# Side-chain replacements in a minibinder against a U2 snRNP-associated SURP motif-containing protein-like target

The target was a U2 snRNP-associated SURP motif-containing protein-like sequence from Bilateria, possibly a single domain of a larger protein. Its site spanned a group of helices and the neighbouring loops and strands, with both polar and hydrophobic side chains on offer.

Target sequence: TLCIALVKVVIPTERPLLQLIHRMIEFVVREGPMFEAMIMNREINNPMFRFLFENQSPAHVYYRWRLYSILQGETPTRWRTDEFRMFKNGSWWRPPPINPYLQGMPEELAPQVEHHIPKKGQLSE

The starting design, a 75-residue minibinder: DLSPFLFLVVIDIEQDEKKGEYRVTLKSRKGEEIVFVFDKNFNYLSVSEPRVPKIFIRYVVNILQTDILTALKNQ

Co-folded model of the target and the binder:
């Protein structure tokens, strides 16, 4: 039954939380996968980092998905939306949908955009 | 010292049909494997490498709970 279960990824709307999640991902990508564990040990009592400990919360689910996505070479504005498995025999993961306005505008076909600035995935501000 | 564990990644999760125990396999970049065993409630039971720090065990539990318990909660 595990192999048919589905984890739905929802992007958090709270901007300070989203910014913290993205900053955490930057450090984990740069410093290695065990950096998360070192922060969890240091910040176990810090409510700002509660998302690292509440494994079933939507914020933690988004953090885990986004980290995986970035490590696979996807960008903050473009990722695959089809369902996938992170681990053999693990659950299915459903990525969040991409904003239709951004998804439908290729960089080379956007004549009024002087340059495309890659930003972390803050989808609502 | 967490240096030997910086590059271990989870590659497989299996559940025993009889007891419901979970076996989580992690692999290093050199191909070395470490196996964790948890009971059906994700309580730690054993690990194939005896020198694994408790902080790494908690890290593996977090991975399991995100992937497994979150998905099953929504069934």
């Amino acid at each position: 039954t595990l192999c048919i279960a589905l984890v739905k990824v929802v992007i958090p709307t709270e901007r300070p939380l989203l910014q913290l999640i993205h900053r955490m991902i930057e450090f984990v990508v740069r410093e290695g996968p065990m950096f998360e564990a070192m922060i969890m040990n240091r910040e176990i009592n810090n409510p700002m980092f509660r998302f690292l400990f509440e494994n079933q919360s939507p914020a933690h689910v988004y953090y885990r998905w986004r980290l995986y996505s970035i490590l696979q070479g996807e960008t903050p504005t473009r990722w695959r939306t089809d369902e996938f498995r992170m681990f053999k025999n693990g659950s299915w993961w459903r990525p969040p949908p991409i904003n239709p306005y951004l998804q439908g505008m290729p960089e080379e076909l956007a004549p009024q955009v002087e340059h495309h600035i890659p930003k972390k995935g803050q989808l609502s501000e | 010292d967490l240096s030997p564990f910086l590059f271990l990644v989870v590659i497989d999760i299996e559940q025993d049909e009889k007891k419901g125990e979970y076996r989580v396999t992690l692999k290093s970049r050199k191909g070395e494997e470490i196996v964790f065993v948890f009971d059906k409630n994700f309580n730690y039971l054993s690990v194939s490498e005896p020198r694994v720090p408790k902080i790494f065990i908690r890290y593996v539990v977090n991975i399991l709970q995100t992937d497994i318990l979150t998905a099953l909660k929504n069934q």

Every structure and binding outcome here was estimated by computer from predicted interfaces, and none was measured. Each mutant was made from the best design so far, called the working design, and compared with it. Replacements were carried forward only where stated.

## Glutamine in place of Asp12, tyrosine in place of Ile63 and Thr66

In the binder's first strand, Asp12 rested on target Lys88 and hydrogen-bonded to Asn89. In its first helix, Ile63 lay against target Arg64 and Phe87, while Thr66 hydrogen-bonded to target His60 and touched Arg64 and Trp93.

This mutant was expected to be a weaker binder, and it could not be placed reliably on the target. The large rings may have crowded the helix face, though no single replacement could be blamed.

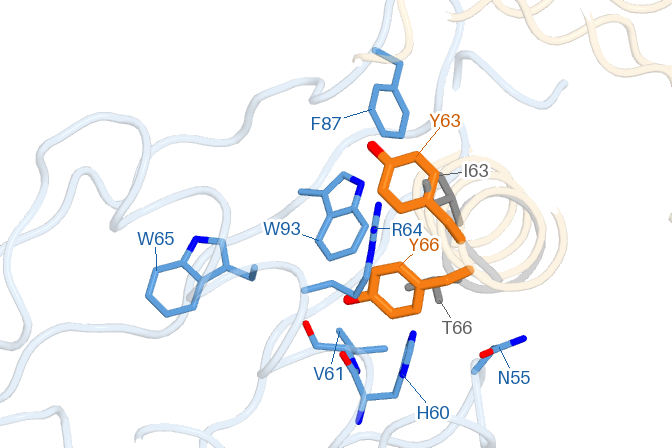
Tyrosine in place of Thr66 and Ile63, overlaid on the earlier pose near target His60, Arg64, Phe87 and Trp93, with old side chains gray, new ones orange and target residues blue. These views use one predicted model apiece and draw its polar contacts as dashes; only those that persist from model to model count as bonds in the text.

## Glutamine in place of Thr66

Here only binder Thr66 changed, the residue nestled among target His60, Arg64 and Trp93.

The prediction was for a weaker binder, again without a dependable pose. Glutamine can also form hydrogen bonds, but its longer reach probably suited this close contact less well than a short hydroxyl side chain.

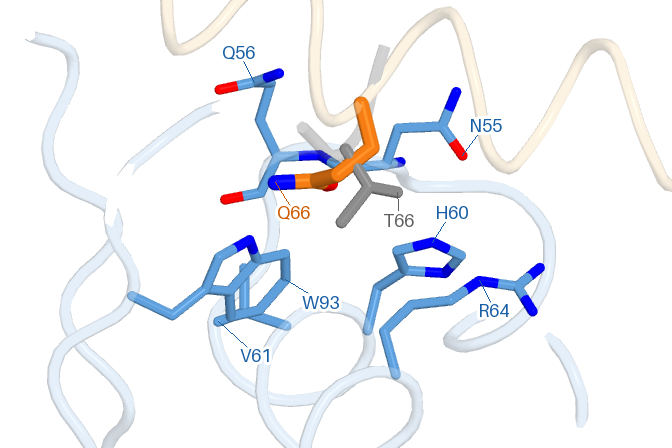
Glutamine in place of Thr66, beside target His60, Arg64 and Trp93.

## Alanine in place of Leu6, valine in place of Ile11, leucine in place of Tyr59

The binder's loop residue Leu6 only grazed target Pro33. Its strand residue Ile11 made a backbone hydrogen bond with target Lys88, and its helix residue Tyr59 leaned on target Glu36.

The mutant was expected to be a much stronger binder and became the working design. Leu59 met target Met34 and Ala37 as well as Glu36, whereas Ala6 and Val11 made only glancing contact. Binder Leu64 also reached target Phe87. Leucine may have nestled more easily against the target helix, but the gain belonged to the replacements as a set.

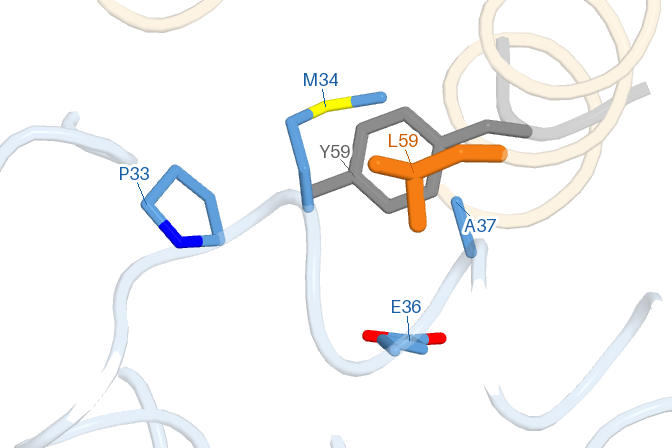
Leucine in place of Tyr59, with target Pro33, Met34, Glu36 and Ala37.

## Asparagine in place of Ile63, phenylalanine in place of Lys73

Binder Ile63 now sat against target Arg64, and Lys73, in a binder loop, brushed target Gln56.

A much weaker binder was expected, and no trustworthy pose emerged. Putting a polar amide where a hydrophobic side chain had packed was a plausible cause, although the phenylalanine could have contributed.

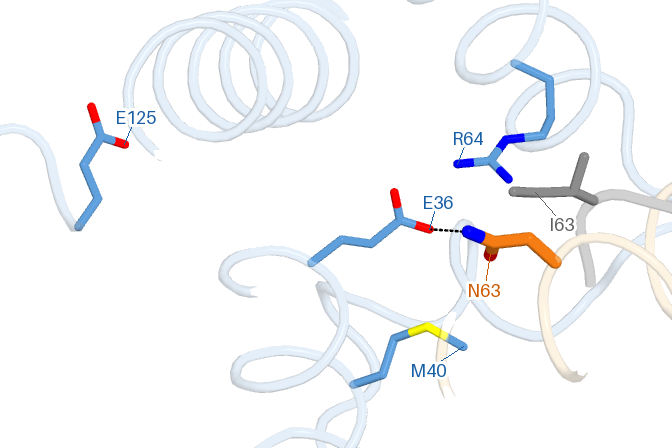
Asparagine in place of Ile63, near target Glu36, Met40 and Arg64.

## Tyrosine in place of Ile63

This replacement altered binder Ile63, the neighbour of target Arg64, on its own.

The result was expected to be a weaker binder. The tyrosine lay on target Met86 and Phe87 instead, and binder Ile13 lost its contact with target Phe87 and its backbone hydrogen bond to Asn89. The ring seemed to gain its contacts at the strand's expense.

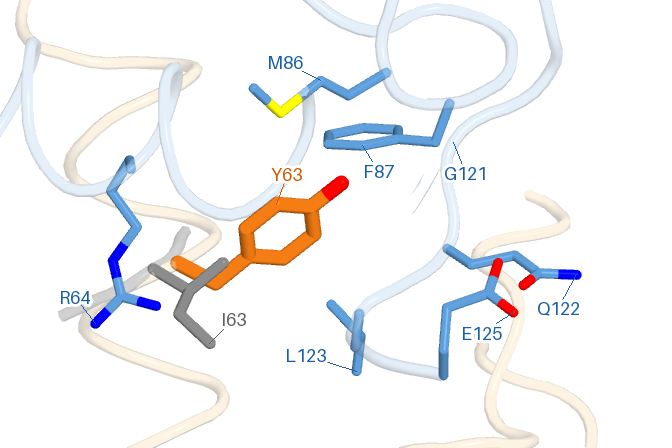
Tyrosine in place of Ile63, with target Arg64, Met86 and Phe87.

## Serine in place of Thr70, methionine in place of Ala71

At the end of the binder helix, Thr70 touched target Val7. Ala71, in the following loop, touched target Ala5 and Leu6.

Expected to be a stronger binder, this mutant became the working design. The pose shifted, and Ser70 hydrogen-bonded to target Ser91. Met71 spread over target Leu2, Cys3, Ala5, Gly90 and Ser91, forming a backbone hydrogen bond with Cys3. Binder Arg58 and Asn62 came against target Met40, though the strand lost hydrogen bonds to target Asn89. Methionine's flexible reach may have helped, but its effect was not separated from serine's.

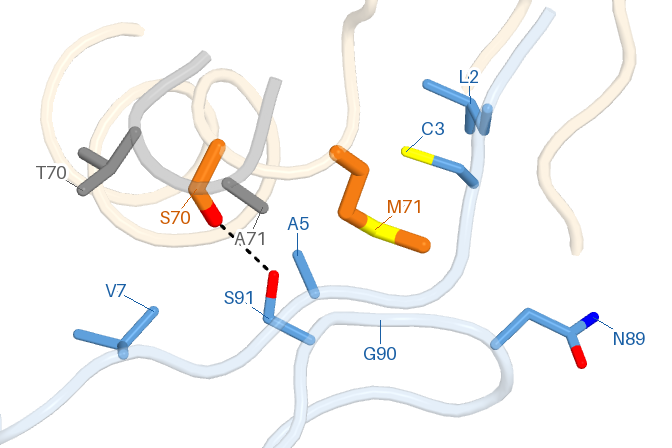
Serine in place of Thr70 and methionine in place of Ala71, with the old binder overlaid on the new pose near target Leu2, Cys3 and Ser91.

## Lysine in place of Leu59, tyrosine in place of Asn62, arginine in place of Lys73

Binder Leu59 covered target Pro33, Glu36 and Ala37. Binder Asn62 touched target Met40 and hydrogen-bonded to Asn55 and the Leu52 backbone, while binder Lys73 rested on target Cys3.

This combination was expected to bind far more weakly and had no reliable pose. A charge on a largely nonpolar patch, or a bulky ring displacing a well-bonded amide, could each have been responsible.

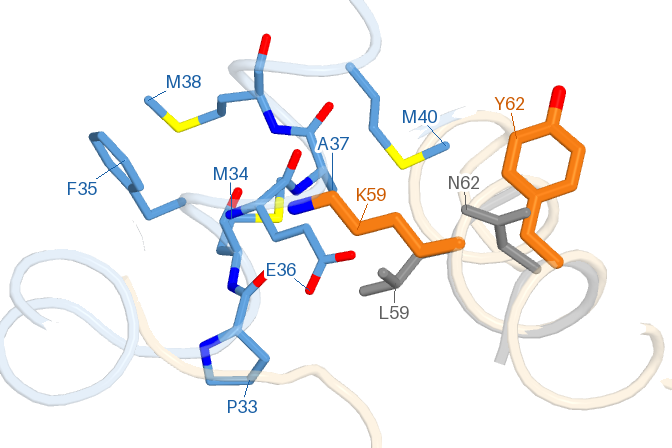
Lysine in place of Leu59 and tyrosine in place of Asn62, overlaid on the earlier pose near target Pro33, Glu36, Ala37 and Met40.

## Threonine in place of Asp67

Asp67, on the binder helix, lay against target Phe87 and hydrogen-bonded to Ser91 and Trp93.

This lone replacement was expected to give a much weaker binder, and the model found no convincing placement. A carboxylate can accept hydrogen bonds from several directions, which threonine's shorter, neutral side chain probably could not reproduce.

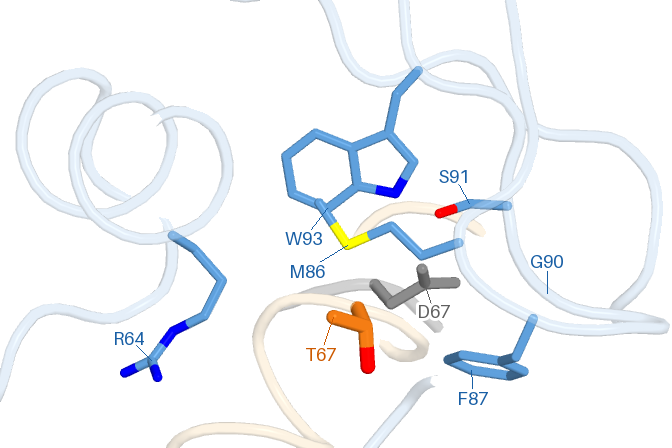
Threonine in place of Asp67, beside target Phe87, Ser91 and Trp93.

## Tryptophan in place of Phe56

In this working design, the binder's helix residue Phe56 had no consistent contact with the target.

Expected binding stayed about the same. Tryptophan reached target Met34, but an added contact at this apparent edge of the interface brought no clear benefit.

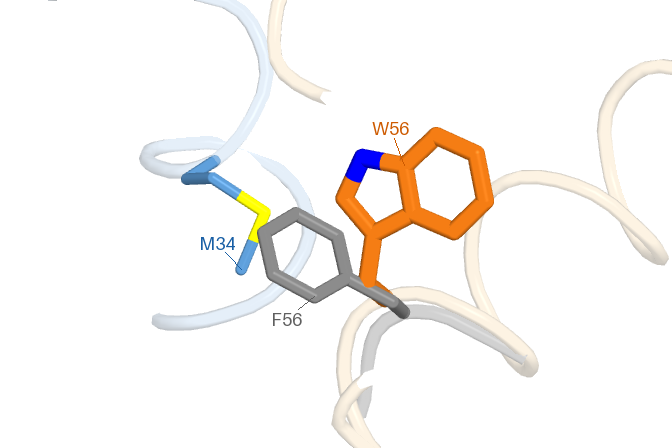
Tryptophan in place of Phe56, next to target Met34.

## Proline in place of Leu72

Leu72, in the loop after the binder helix, leaned on target Leu2.

The mutant was expected to be a far stronger binder and took over as the working design. Pro72 made no lasting contact with the target, but the pose moved. Binder Ala6 now touched target Met34 and formed a backbone hydrogen bond with it, and binder Phe7 met target Glu31. Some contacts disappeared, including the hydrogen bond from binder Asn62 to target Asn55. Proline restricts the backbone, so it may have acted indirectly by shaping the loop.

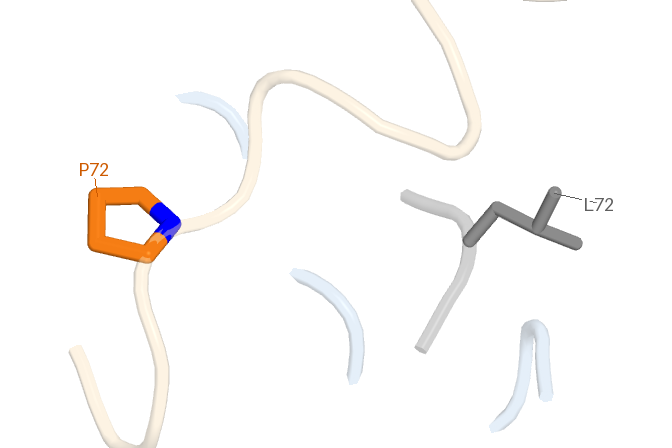
Proline in place of Leu72, with the old binder overlaid on the new pose and no target residue near enough to draw.

## Leucine in place of Ala6, tyrosine in place of Leu59, alanine in place of Met71

These replacements restored starting residues. Binder Ala6 had been bonded to the target Met34 backbone, binder Leu59 covered target Pro33, Glu36, Ala37 and Met40, and binder Met71 by now only skimmed target Leu6.

The mutant was expected to bind about equally well. Leu6 still touched target Met34, Tyr59 covered target Pro33, Glu36 and Ala37, and Ala71 met target Ala5, Leu6 and Val7. With Pro72 present, these earlier changes appeared dispensable, at least as a group.

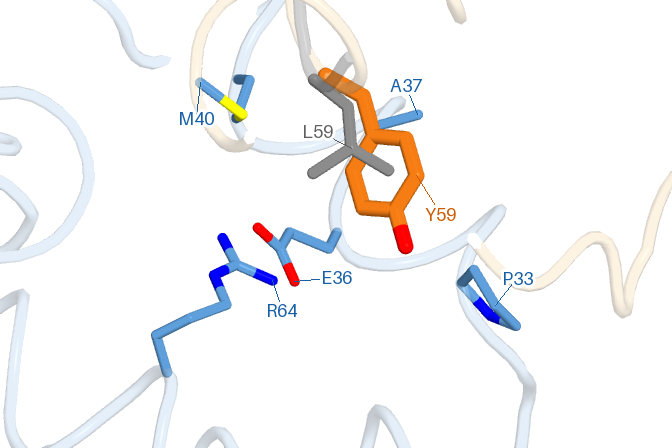
Tyrosine in place of Leu59, with target Pro33, Glu36, Ala37 and Met40.

## Threonine in place of Asp12, tyrosine in place of Glu17, alanine in place of Ile63

Binder Asp12 touched target Lys88 and hydrogen-bonded to both the side chain and backbone of Asn89. The binder's loop residue Glu17 had no regular partner, and its Ile63 lay on target Arg64 and Phe87.

Binding was expected to be much weaker. Thr12 stayed against target Lys88 but lost the bonds to Asn89, which binder Glu14 also released. Ala63 scarcely reached target Phe87, and Tyr17 only brushed target Thr1. Loosening the strand and helix together probably explained the drop.

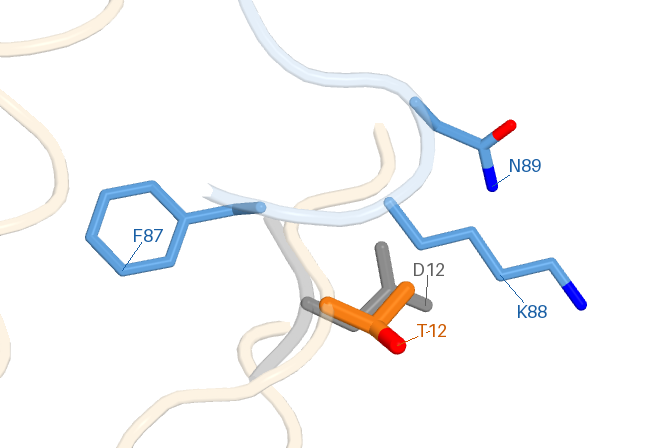
Threonine in place of Asp12, near target Phe87, Lys88 and Asn89.

## Tyrosine in place of Phe7

The binder's loop residue Phe7 lay across target Glu31, Gly32 and Pro33.

Neither a stronger nor a weaker binder was expected. Tyrosine kept only the contact with target Gly32, and binder Ala6 let go of target Met34. That these losses cost so little suggested some freedom at this edge.

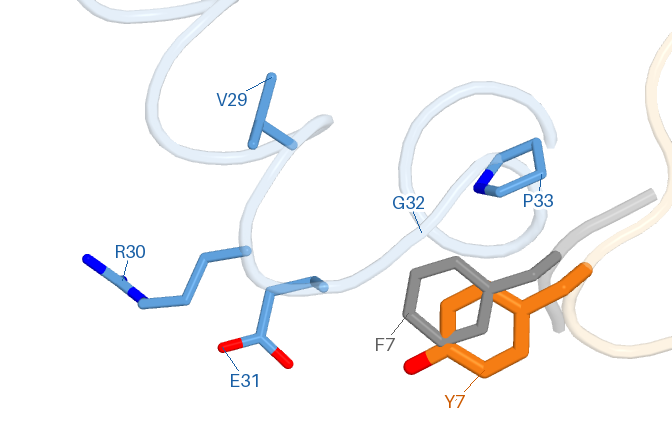
Tyrosine in place of Phe7, beside target Glu31, Gly32 and Pro33.

## Isoleucine in place of Val11, serine in place of Thr66

Binder Val11 shared a backbone hydrogen bond with target Lys88. Binder Thr66 hydrogen-bonded to target His60 and the Asn55 backbone, and touched Trp93.

Expected strength was essentially unchanged. Ile11 kept the backbone bond, which needs no particular side chain, while Ser66 merely touched target Asn55. Given the earlier glutamine result, compactness may have mattered more at position 66 than the hydrogen bonds did.

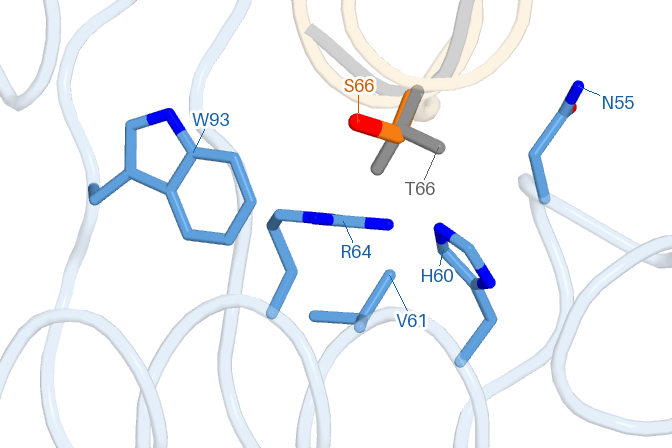
Serine in place of Thr66, with target Asn55, His60 and Trp93.

## Lysine in place of Arg58

Arg58, on the binder helix, rested against target Met40.

The mutant was expected to be a comparable binder. Lysine made the same contact, presumably because both side chains offer a long hydrocarbon stem to the methionine.

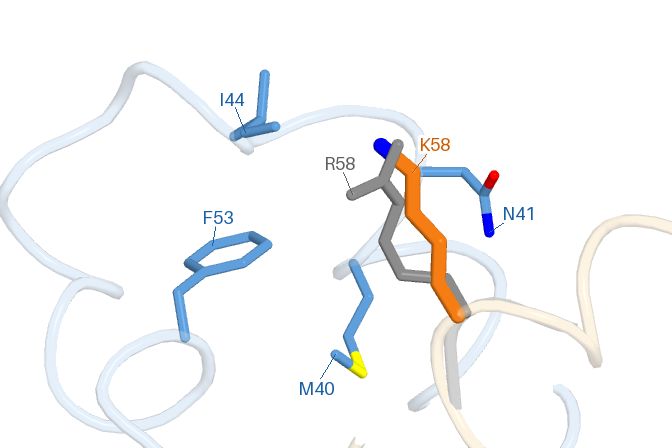
Lysine in place of Arg58, near target Met40.

## Serine in place of Glu14, aspartate in place of Ile63

In the binder strand, Glu14 hydrogen-bonded to target Asn89. In the helix, Ile63 packed against target Arg64 and Phe87.

A weaker binder was expected. Asp63 formed a salt bridge with target Arg64 and still touched Phe87, but Ser14 had no stable contact, and binder Ala6 and Phe7 lost target Met34 and Pro33, respectively. The salt bridge apparently did not repay the lost hydrogen bond or the cost of placing a charge beside an aromatic ring.

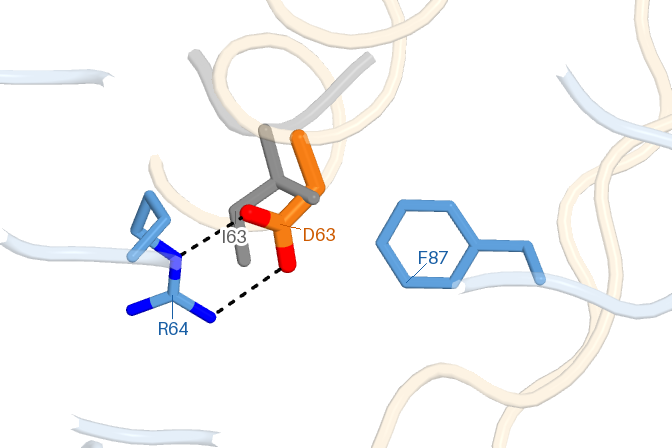
Aspartate in place of Ile63, with target Arg64 and Phe87.

## Leucine in place of Ala6, isoleucine in place of Val11, threonine in place of Ser70

These replacements also restored starting residues. Binder Ala6 and Val11 had backbone bonds to target Met34 and Lys88, respectively, while binder Ser70 lightly brushed target Val7, Asn55, Gln56 and Val61.

No appreciable change in binding was expected. Leu6 touched target Met34, Ile11 kept its bond to target Lys88, and Thr70 settled on target Val7. These positions seemed tolerant of modest changes in size.

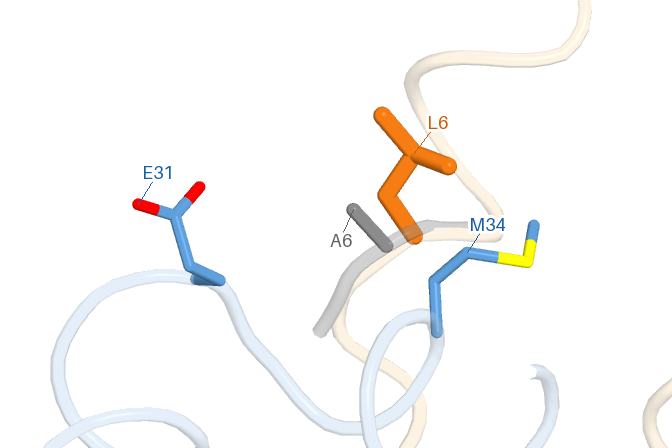
Leucine in place of Ala6, near target Glu31 and Met34.

## What the target wants from a binder

The best design overall was the mutant that introduced Pro72, which also carried Ala6, Val11, Leu59, Ser70 and Met71. It had a confidently modelled interface and was expected to be a much stronger binder than the starting design.

Final sequence: DLSPFAFLVVVDIEQDEKKGEYRVTLKSRKGEEIVFVFDKNFNYLSVSEPRVPKIFIRLVVNILQTDILSMPKNQ

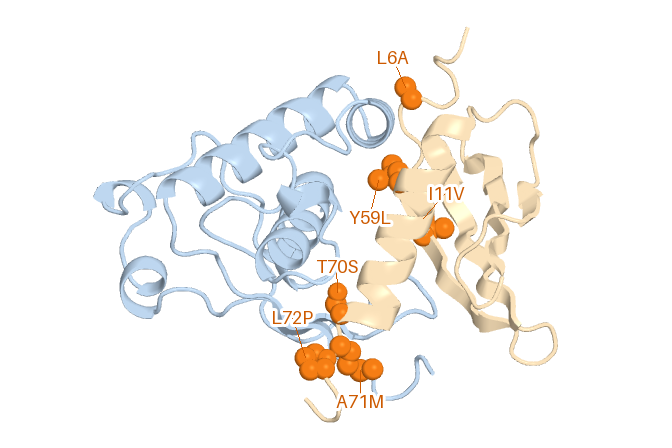
The whole final complex, with the target pale blue, the binder pale orange and side chains that differ from the start shown as orange spheres.

The predictions favored a binder helix with aspartate at 67 to hydrogen-bond with target Ser91 and Trp93, isoleucine at 63 against target Arg64 and Phe87, and a small threonine or serine at 66 near target Asn55. Leucine or tyrosine at 59 covered target Pro33, Glu36 and Ala37, and arginine or lysine at 58 suited target Met40.

They also favored keeping binder Asn62 near target His60, and Asp12 and Glu14 on target Asn89, although these were only changed alongside other residues. Proline at 72 was the only replacement to improve predicted binding by itself, probably through loop shape. Binder positions 6, 7, 11, 56, 70 and 71 allowed some latitude.

The predictions argued against threonine at 67, long or bulky side chains at 66, and tyrosine at 63. Mutants with a small, polar or charged residue at 63 also fared worse, though always with other replacements present.